The target was an AcrR family transcriptional regulator from Gammaproteobacteria: MANPAHQSSSSLQTLSQRASREERREQLIKVAAHIVEFEGIDALKHARIAELAGCGRPLVYSYFPKKSDLYFAISESFYRRLEERFTCEEQYQAIRDFLAGDSNRSTQLESLIWDVIDEYGCAGLILRTVPELNEDFQAYHQELVSRYEFRWQRYFLELGADELAARLLLDNCTAITKNFALAYRRGELDRVTSLKRTLAALGALVQNDMQFIQKSLSKKSAL

The starting design was a 64-residue minibinder: MKKKMTEEDIKQLKVLLLQKKILQRRLKEAKKSKLKFKKKREKFIREMIKEVAQEIIKFLKKFE

In silico complex, binder last:
């Protein structure tokens, strides 16, 4: 592939912005994420991105040769933005504090998640919760998501969950978060209400599953 | 002189080892895959295994 520095200067200027290649890539990802959130996954096409971004289709293809590259880029960007604001370790500690009766850290970190949603939307969450979108993406996405979520898995394993229970908890927590984030983005809930209801629903889910896990552990000890 | 692990330390180590075992199983599954991104998928899993292995080593060094 040609070095971006060897592209013609007029080609870079015809992108309607004097932006670095990384800034242009980021803009295209935001446009793609907007399409997923507001127009639906089926509307995510190179031509639609080019139209909304005000650039040629060949430029979009140069960044994202295949639709699966778009899915991966949206998901990677979303999770990277989350990690820039807080680590999985900080989330892990916030959940422990919340279950111990201290919700202040959980509220602060959930607010940071909503800040990412304000800037980048919910497309990363949407893609996380649609398991049969594309076989190549699904396999990729599963490993990408696991890379950013394995400390969450660690926490659930510490509580006594097996691998399946930990995965279902994480899947369901993400689906709950997505549904409230979408309601917020659609203007159906204000920011404070959507945050409160998300935390309450996540807490109720984890507490319910902890009771089940603790009952199973007690039966094993008695045997 | 070795420091002894508490019961909580042993529990944490077991969880790290379980995570590594889960990733090793997923690597075997990825190797059987015929999907287009097989090699990249394997690369991601190998990177995660390396990270967990490094965490296990770092954890164990606390007790040396």
């Amino acid at each position: 592939m040609a070095n971006p520095a060897h592209q013609s200067s007029s080609s870079l200027q015809t992108l309607s912005q004097r932006a670095s290649r990384e800034e242009r890539r980021e803009q295209l990802i935001k446009v793609a994420a907007h399409i997923v959130e507001f127009e639906g996954i089926d509307a995510l096409k190179h031509a639609r991105i080019a139209e909304l971004a005000g650039c040629g289709r060949p430029l979009v293809y140069s960044y994202f040769p295949k639709k699966s590259d778009l899915y991966f880029a949206i998901s990677e960007s979303f999770y990277r933005r989350l990690e820039e604001r807080f680590t999985c370790e900080e989330q892990y500690q916030a959940i422990r504090d919340f279950l111990a009766g201290d919700s202040n850290r959980s509220t602060q970190l959930e607010s940071l998640i909503w800040d990412v949603i304000d800037e980048y939307g919910c497309a990363g969450l949407i893609l996380r919760t649609v398991p049969e979108l594309n076989e190549d993406f699904q396999a990729y996405h599963q490993e990408l998501v696991s890379r950013y979520e394995f400390r969450w898995q660690r926490y659930f394993l510490e509580l006594g969950a097996d691998e399946l229970a930990a995965r279902l908890l994480l899947d369901n927590c993400t689906a709950i978060t997505k549904n409230f984030a979408l309601a917020y983005r659609r203007g159906e809930l204000d920011r404070v209400t959507s945050l409160k209801r998300t935390l309450a629903a996540l807490g109720a889910l984890v507490q319910n599953d902890m009771q089940f896990i603790q009952k199973s552990l007690s039966k094993k000890s008695a045997l | 002189m070795k420091k002894k692990m508490t019961e909580e330390d042993i529990k944490q180590l077991k969880v790290l080892l379980l995570q590594k075992k889960i990733l090793q199983r997923r690597l075997k599954e990825a190797k059987k895959s015929k999907l287009k991104f097989k090699k990249k998928r394997e690369k991601f899993i190998r990177e995660m295994i390396k990270e967990v292995a490094q965490e296990i080593i770092k954890f164990l060094k606390k007790f040396e």

The site lay mostly on target helices. The binder's first helix ran past target Arg154, Leu157, Glu158 and Glu163, its loop met Glu135, Asp136 and Tyr140, and its second helix followed the surface from Tyr140 through Glu143 and Arg147 to Arg154.

All structures and binding outcomes here were computed predictions, not measurements. Each mutant was made from, and compared with, the best design up to that point, called the reference. Substitutions were always in the binder, and the contact partners named belong to the target.

## Arginine 25 to leucine

Arg25, in the first helix, formed a salt bridge with target Glu163. Its substitution by leucine was flagged as probably looser in predicted binding than the reference. Leu25 made no stable contact, which suggested that the charge pair had been useful.

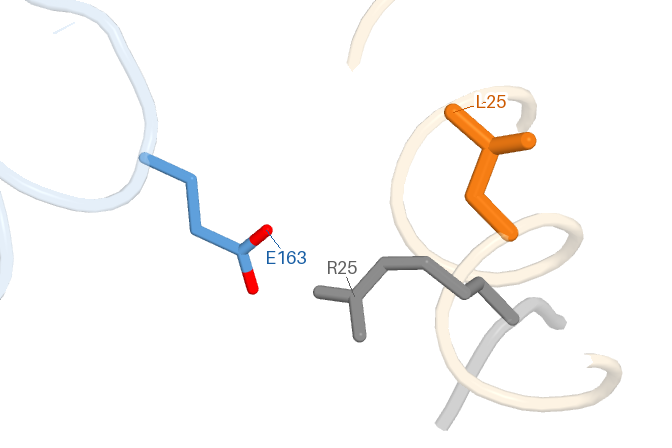
Arginine 25 to leucine, with the old side chain in gray, the new one in orange and target Glu163 in blue. Dashes in these pictures mark polar contacts in a single prediction; the description keeps to bonds found in a majority of the models.

## Glutamate 51 to serine

Glu51, in the second helix, only grazed target Phe150. With serine there, predicted affinity held steady, and the reference was kept. Ser51 had no consistent partner, and contacts gained elsewhere, including a salt bridge from binder Arg26 to Glu163, brought no net benefit.

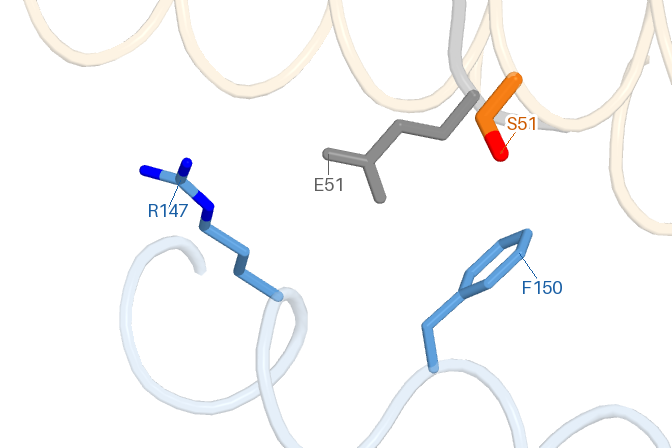
Glutamate 51 to serine, beside target Arg147 and Phe150.

## Methionine 48 to lysine

Met48, in the second helix, rested against target Ser146 and Arg147. Modelled in the complex, the lysine mutant seemed a weaker binder. Lys48 only brushed Phe150, and binder Arg26 lost its hydrogen bond to Ser146. A positive charge near Arg147 was probably a poor replacement for methionine's nonpolar packing.

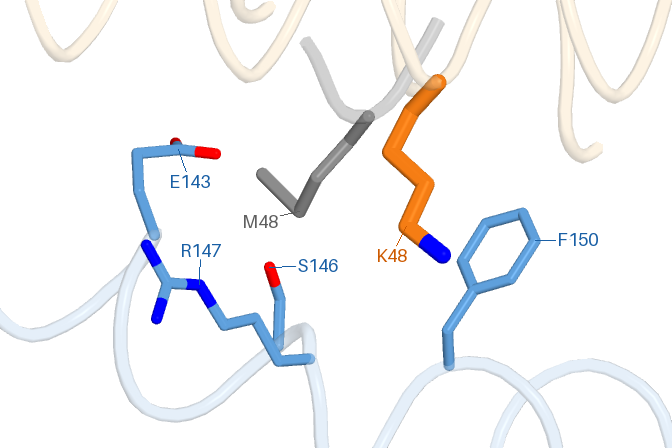
Methionine 48 to lysine, with target Glu143, Ser146, Arg147 and Phe150.

## Glutamine 19 to tryptophan

Gln19, in the first helix, hydrogen-bonded to target Gln153, Arg154 and the backbone of Phe150. For the tryptophan mutant, the predicted strength of binding shrank. Trp19 could not be placed reliably, but a bulky ring was unlikely to reproduce the bonds of an amide that both donates and accepts them.

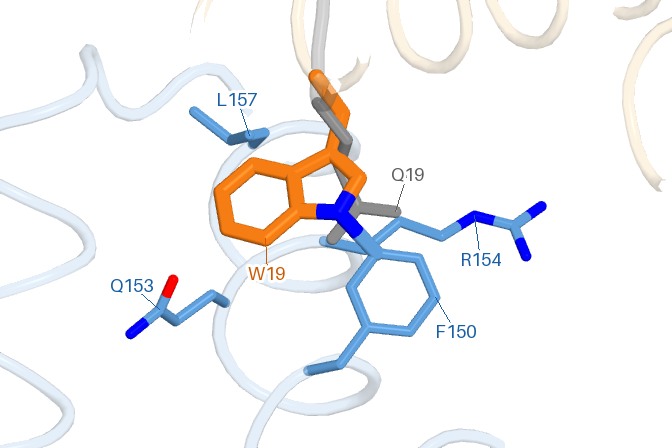
Glutamine 19 to tryptophan, among target Phe150, Gln153, Arg154 and Leu157.

## Leucine 16 to methionine

Leu16, in the first helix, lay against target Arg154. The binder bearing methionine there was predicted to stick better than the reference and replaced it. Met16 itself made only marginal contact with Arg154, while binder Leu35 gained packing with Asp136, and Arg41 with Tyr140. The local contacts did not explain the gain.

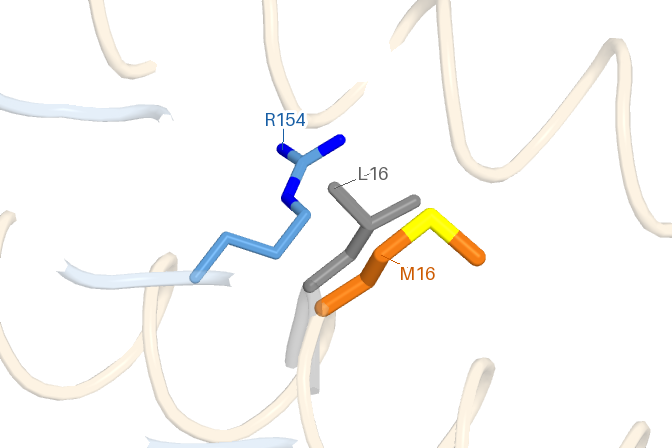
Leucine 16 to methionine, next to target Arg154.

## Valine 15 to alanine

Val15, in the first helix, touched target Arg154, Leu157 and Glu158. The prediction flagged the alanine mutant as probably tighter, and it became the reference, carrying Ala15 and Met16. Ala15 retained Leu157 and Glu158, and binder Gln12 now packed against Glu158. The smaller side chain may have let the helix settle more comfortably.

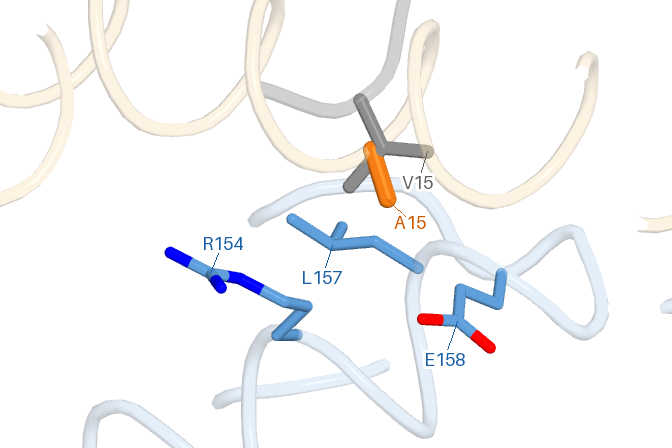
Valine 15 to alanine, with target Arg154, Leu157 and Glu158.

## Glutamate 55 to tyrosine

Glu55, in the second helix, made salt bridges with target Arg151 and Arg154. For the tyrosine mutant, computed affinity declined. Tyr55 leaned on Arg154 but offered the arginines no opposite charge, the likely cause. Other contacts shifted too, with binder Met16 losing Arg154 and Val52 losing Phe150.

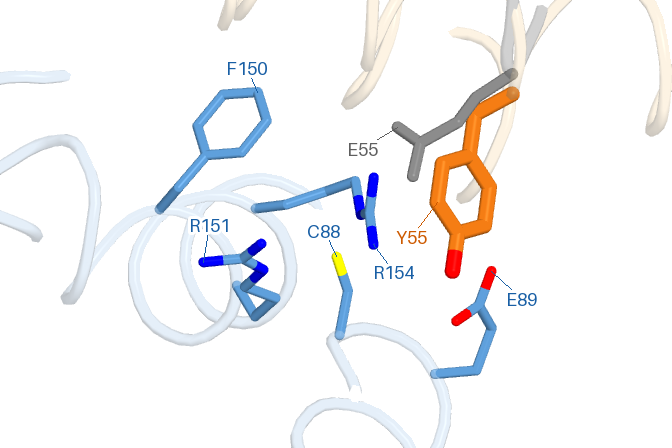
Glutamate 55 to tyrosine, with target residues including Phe150, Arg151 and Arg154.

## Positions 19, 26, 35 and 44

This mutant combined glutamine 19 to methionine, arginine 26 to serine, leucine 35 to proline and phenylalanine 44 to glycine. Gln19 had held its hydrogen bonds, Arg26 had paired with target Glu143, Leu35 had touched Glu135 and Asp136, and Phe44 had met Leu144 and Arg147.

Modelled with the target, it seemed a far weaker binder and had no dependable pose. Lost polar bonds, lost packing and glycine's tendency to loosen a helix could all have contributed.

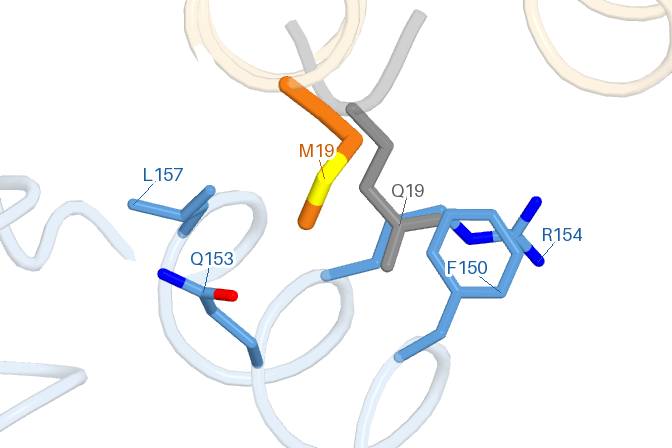
Glutamine 19 to methionine, with target Phe150, Gln153, Arg154 and Leu157.

## Positions 11, 35, 51 and 52

The substitutions were lysine 11 to arginine, leucine 35 to arginine, glutamate 51 to tryptophan and valine 52 to phenylalanine. In the reference, Lys11 skimmed target Glu158, Leu35 lay on Glu135 and Asp136, Glu51 paired with Arg147, and Val52 touched Phe150.

The predicted strength of binding shrank sharply, and the new side chains' positions were uncertain. The large rings may have crowded the surface near Phe150, but no single cause was isolated.

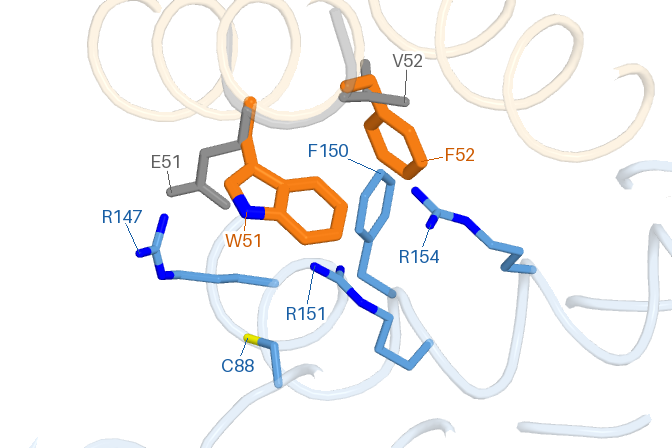
Glutamate 51 to tryptophan and valine 52 to phenylalanine, overlaid on the reference pose near target Arg147, Phe150, Arg151 and Arg154.

## Positions 8, 22, 23 and 45

Glutamate 8 to tyrosine came with isoleucine 22 to glycine, leucine 23 to arginine and isoleucine 45 to leucine. Glu8 had formed a salt bridge with target Arg96 while sitting near the like-charged Glu158. Ile22, Leu23 and Ile45 had touched Glu163, Phe150 and Glu143, respectively.

This binder was predicted to stick far worse than the reference. No reliable arrangement emerged, so the loss of a charge pair and of nonpolar packing remained only a plausible explanation.

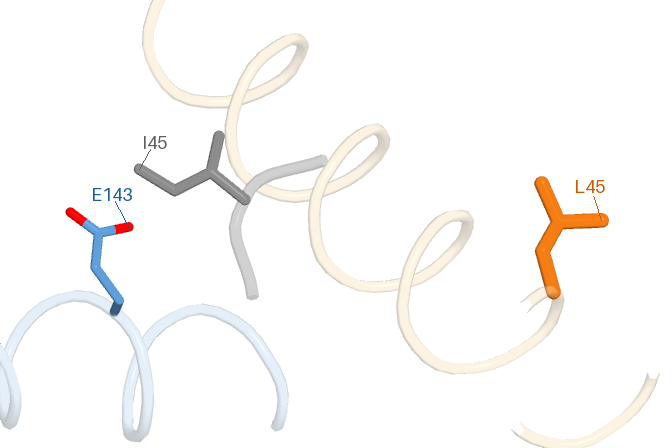
Isoleucine 45 to leucine, overlaid on the reference pose beside target Glu143.

## Arginine 26 to lysine

Arg26, in the first helix, formed a salt bridge with target Glu143. The lysine mutant was flagged as probably indistinguishable in predicted binding and was not carried forward. Lys26 kept the bridge, suggesting that either positive side chain could serve.

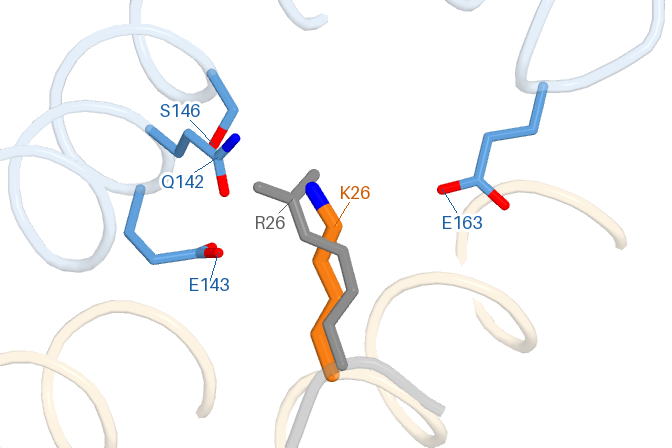
Arginine 26 to lysine, with target Gln142, Glu143, Ser146 and Glu163.

## Positions 22, 35, 37 and 52

This mutant carried isoleucine 22 to histidine, leucine 35 to lysine, phenylalanine 37 to methionine and valine 52 to methionine. Ile22 had touched target Glu163, and Val52 had touched Phe150. In the loop, Leu35 had met Glu135 and Asp136, and Phe37 had nestled against Phe72, Asp136 and Tyr140.

Predicted affinity declined steeply. His22 added a hydrogen bond to Glu163 and Met52 kept Phe150, but Met37 lost both aromatic partners, and Lys35 and Lys36 no longer packed against Asp136. A less well seated loop was a likely contributor, though the effects could not be separated.

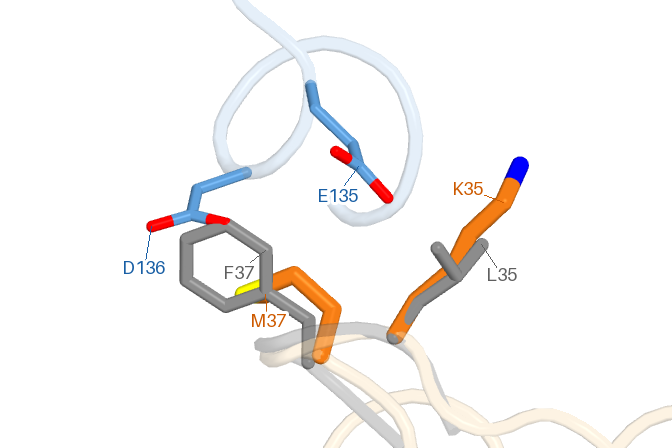
Phenylalanine 37 to methionine and leucine 35 to lysine near target Glu135 and Asp136, with the old binder laid onto the new pose.

## Arginine 41 to tyrosine

Arg41, in the second helix, lay against target Ala139 and formed a salt bridge with Glu143. In the modelled complex, the tyrosine mutant appeared to bind more weakly. Tyr41 hydrogen-bonded to Gln142 and still touched Glu143, but neither it nor binder Arg26 formed a salt bridge there. Those losses, with reduced loop packing at Asp136 and Tyr140, probably outweighed the new bond.

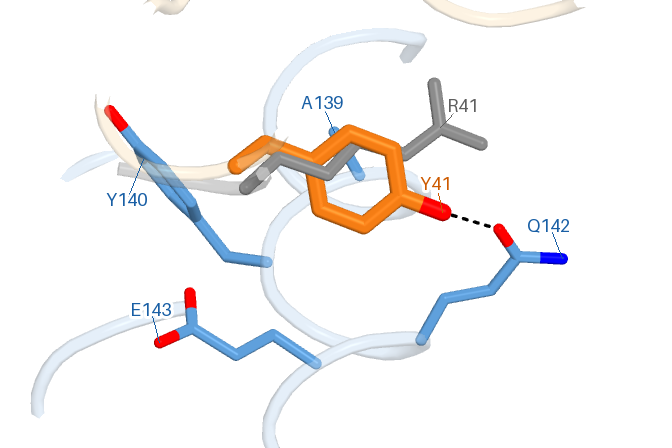
Arginine 41 to tyrosine, with target Ala139, Tyr140, Gln142 and Glu143.

## Positions 12, 37, 44 and 46

The substitutions were glutamine 12 to lysine, phenylalanine 37 to tyrosine, phenylalanine 44 to isoleucine and arginine 46 to glutamate. Gln12 had touched target Glu158, Phe37 had met Phe72, Asp136 and Tyr140, and Phe44 had rested on Leu144 and Arg147. Arg46 had no regular partner.

The predicted strength of binding grew, and all four entered the reference. Tyr37 kept Asp136 and Tyr140 and added a hydrogen bond to Asp69, an acceptor well suited to a hydroxyl. Ile44 packed against Tyr140 and Glu143, Lys12 touched Glu158 despite the nearby positive Arg96, and Glu46 made no lasting contact. The new bond and the repacking may both have helped, but neither was tested alone.

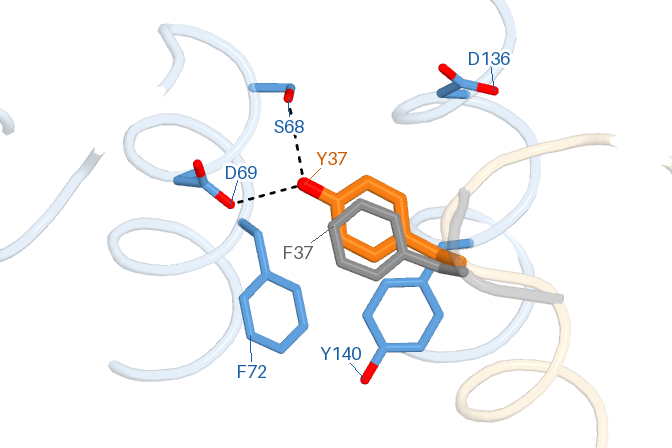
Phenylalanine 37 to tyrosine, with target Ser68, Asp69, Phe72, Asp136 and Tyr140.

## Methionine 16 to leucine

Met16 lay against target Arg154 in this reference. The binder with leucine restored was expected to stick about equally well, and Met16 stayed. Leu16 made the same contact, so methionine's earlier advantage apparently depended on the surrounding sequence.

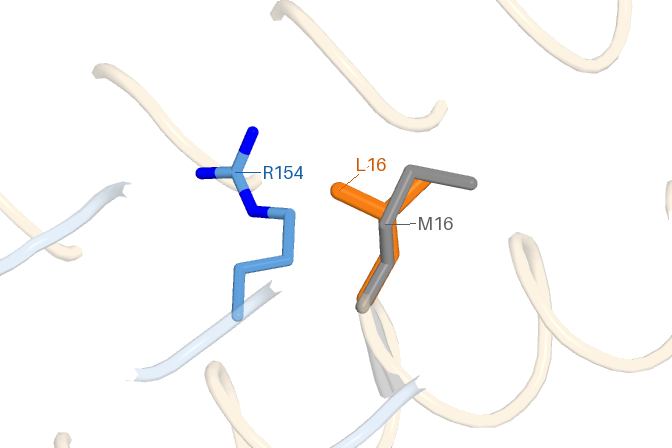
Methionine 16 to leucine, beside target Arg154.

## Positions 16, 37, 44 and 52

Methionine 16 to leucine was joined by tyrosine 37 to phenylalanine, isoleucine 44 to tyrosine and valine 52 to isoleucine. Met16 had touched target Arg154, Tyr37 had bonded to Asp69, Ile44 had met Tyr140 and Glu143, and Val52 had rested on Phe150.

The prediction flagged this mutant as probably far looser than the reference. Leu16 and Ile52 kept their partners, and Tyr44 gained a hydrogen bond to Tyr140. However, Phe37 could not bond to Asp69, and binder Glu51 lost its contacts with Phe150 and Arg151. Since Leu16 alone had been neutral, the missing hydroxyl or the added bulk in the second helix seemed likelier causes.

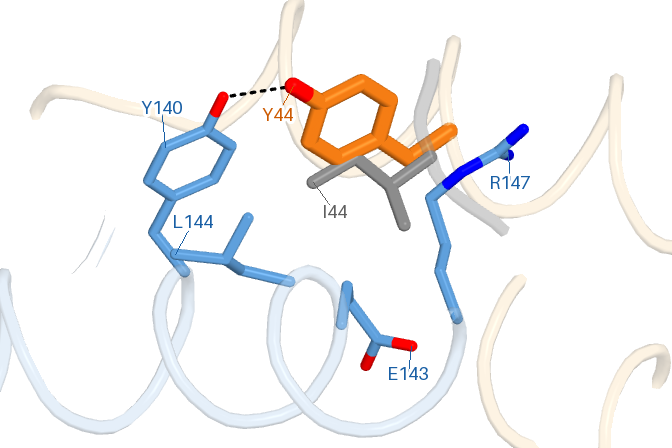
Isoleucine 44 to tyrosine, with target Tyr140, Glu143, Leu144 and Arg147.

## Leucine 18 to isoleucine

Leu18, in the first helix, touched target Leu157. For the isoleucine mutant, predicted affinity held steady, and the reference was unchanged. Ile18 also reached Leu157, so this nonpolar contact seemed tolerant of either shape.

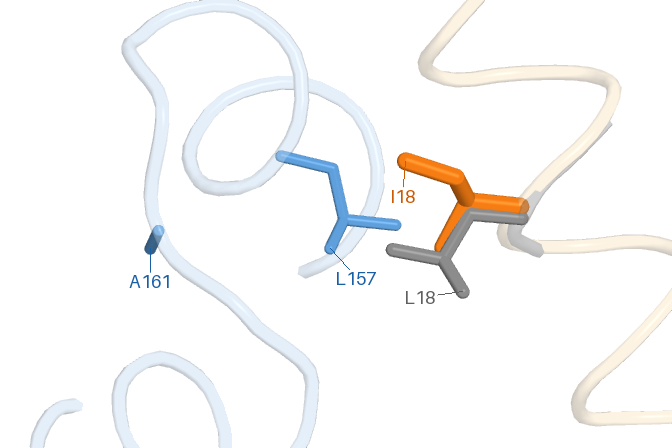
Leucine 18 to isoleucine, near target Leu157 and Ala161.

## The resulting design and what the predictions favored

The best design overall was: MKKKMTEEDIKKLKAMLLQKKILQRRLKEAKKSKLKYKKKREKIIEEMIKEVAQEIIKFLKKFE

It carried glutamine 12 to lysine, valine 15 to alanine, leucine 16 to methionine, phenylalanine 37 to tyrosine, phenylalanine 44 to isoleucine and arginine 46 to glutamate. It was predicted to bind far better than the start, and its interface was modelled with confidence.

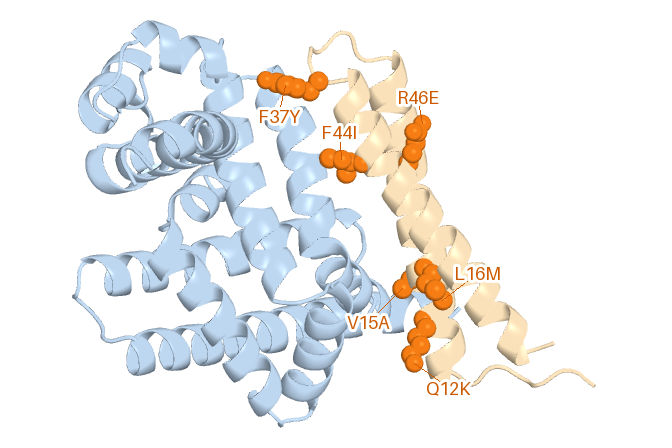
The final complex, with the target in pale blue, the binder in pale orange and side chains that differ from the start as orange spheres.

In the binder's first helix, the predictions favored a small residue at 15, glutamine's hydrogen bonds at 19, and positive charges at 25 and 26 facing target Glu163 and Glu143. Positions 16 and 18 accepted similar nonpolar side chains. The preferred loop had Leu35 and an aromatic ring at 37 against target Tyr140, with tyrosine also reaching Asp69. That evidence, like the support for Ile44, came only from combined substitutions.

In the second helix, the predictions favored Arg41 beside target Glu143, uncharged packing from Met48, and Glu55 opposite Arg151 and Arg154. The substitutions to avoid were those that removed the charge at 25, put lysine at 48, or traded the polar side chains at 19, 41 or 55 for large aromatic rings.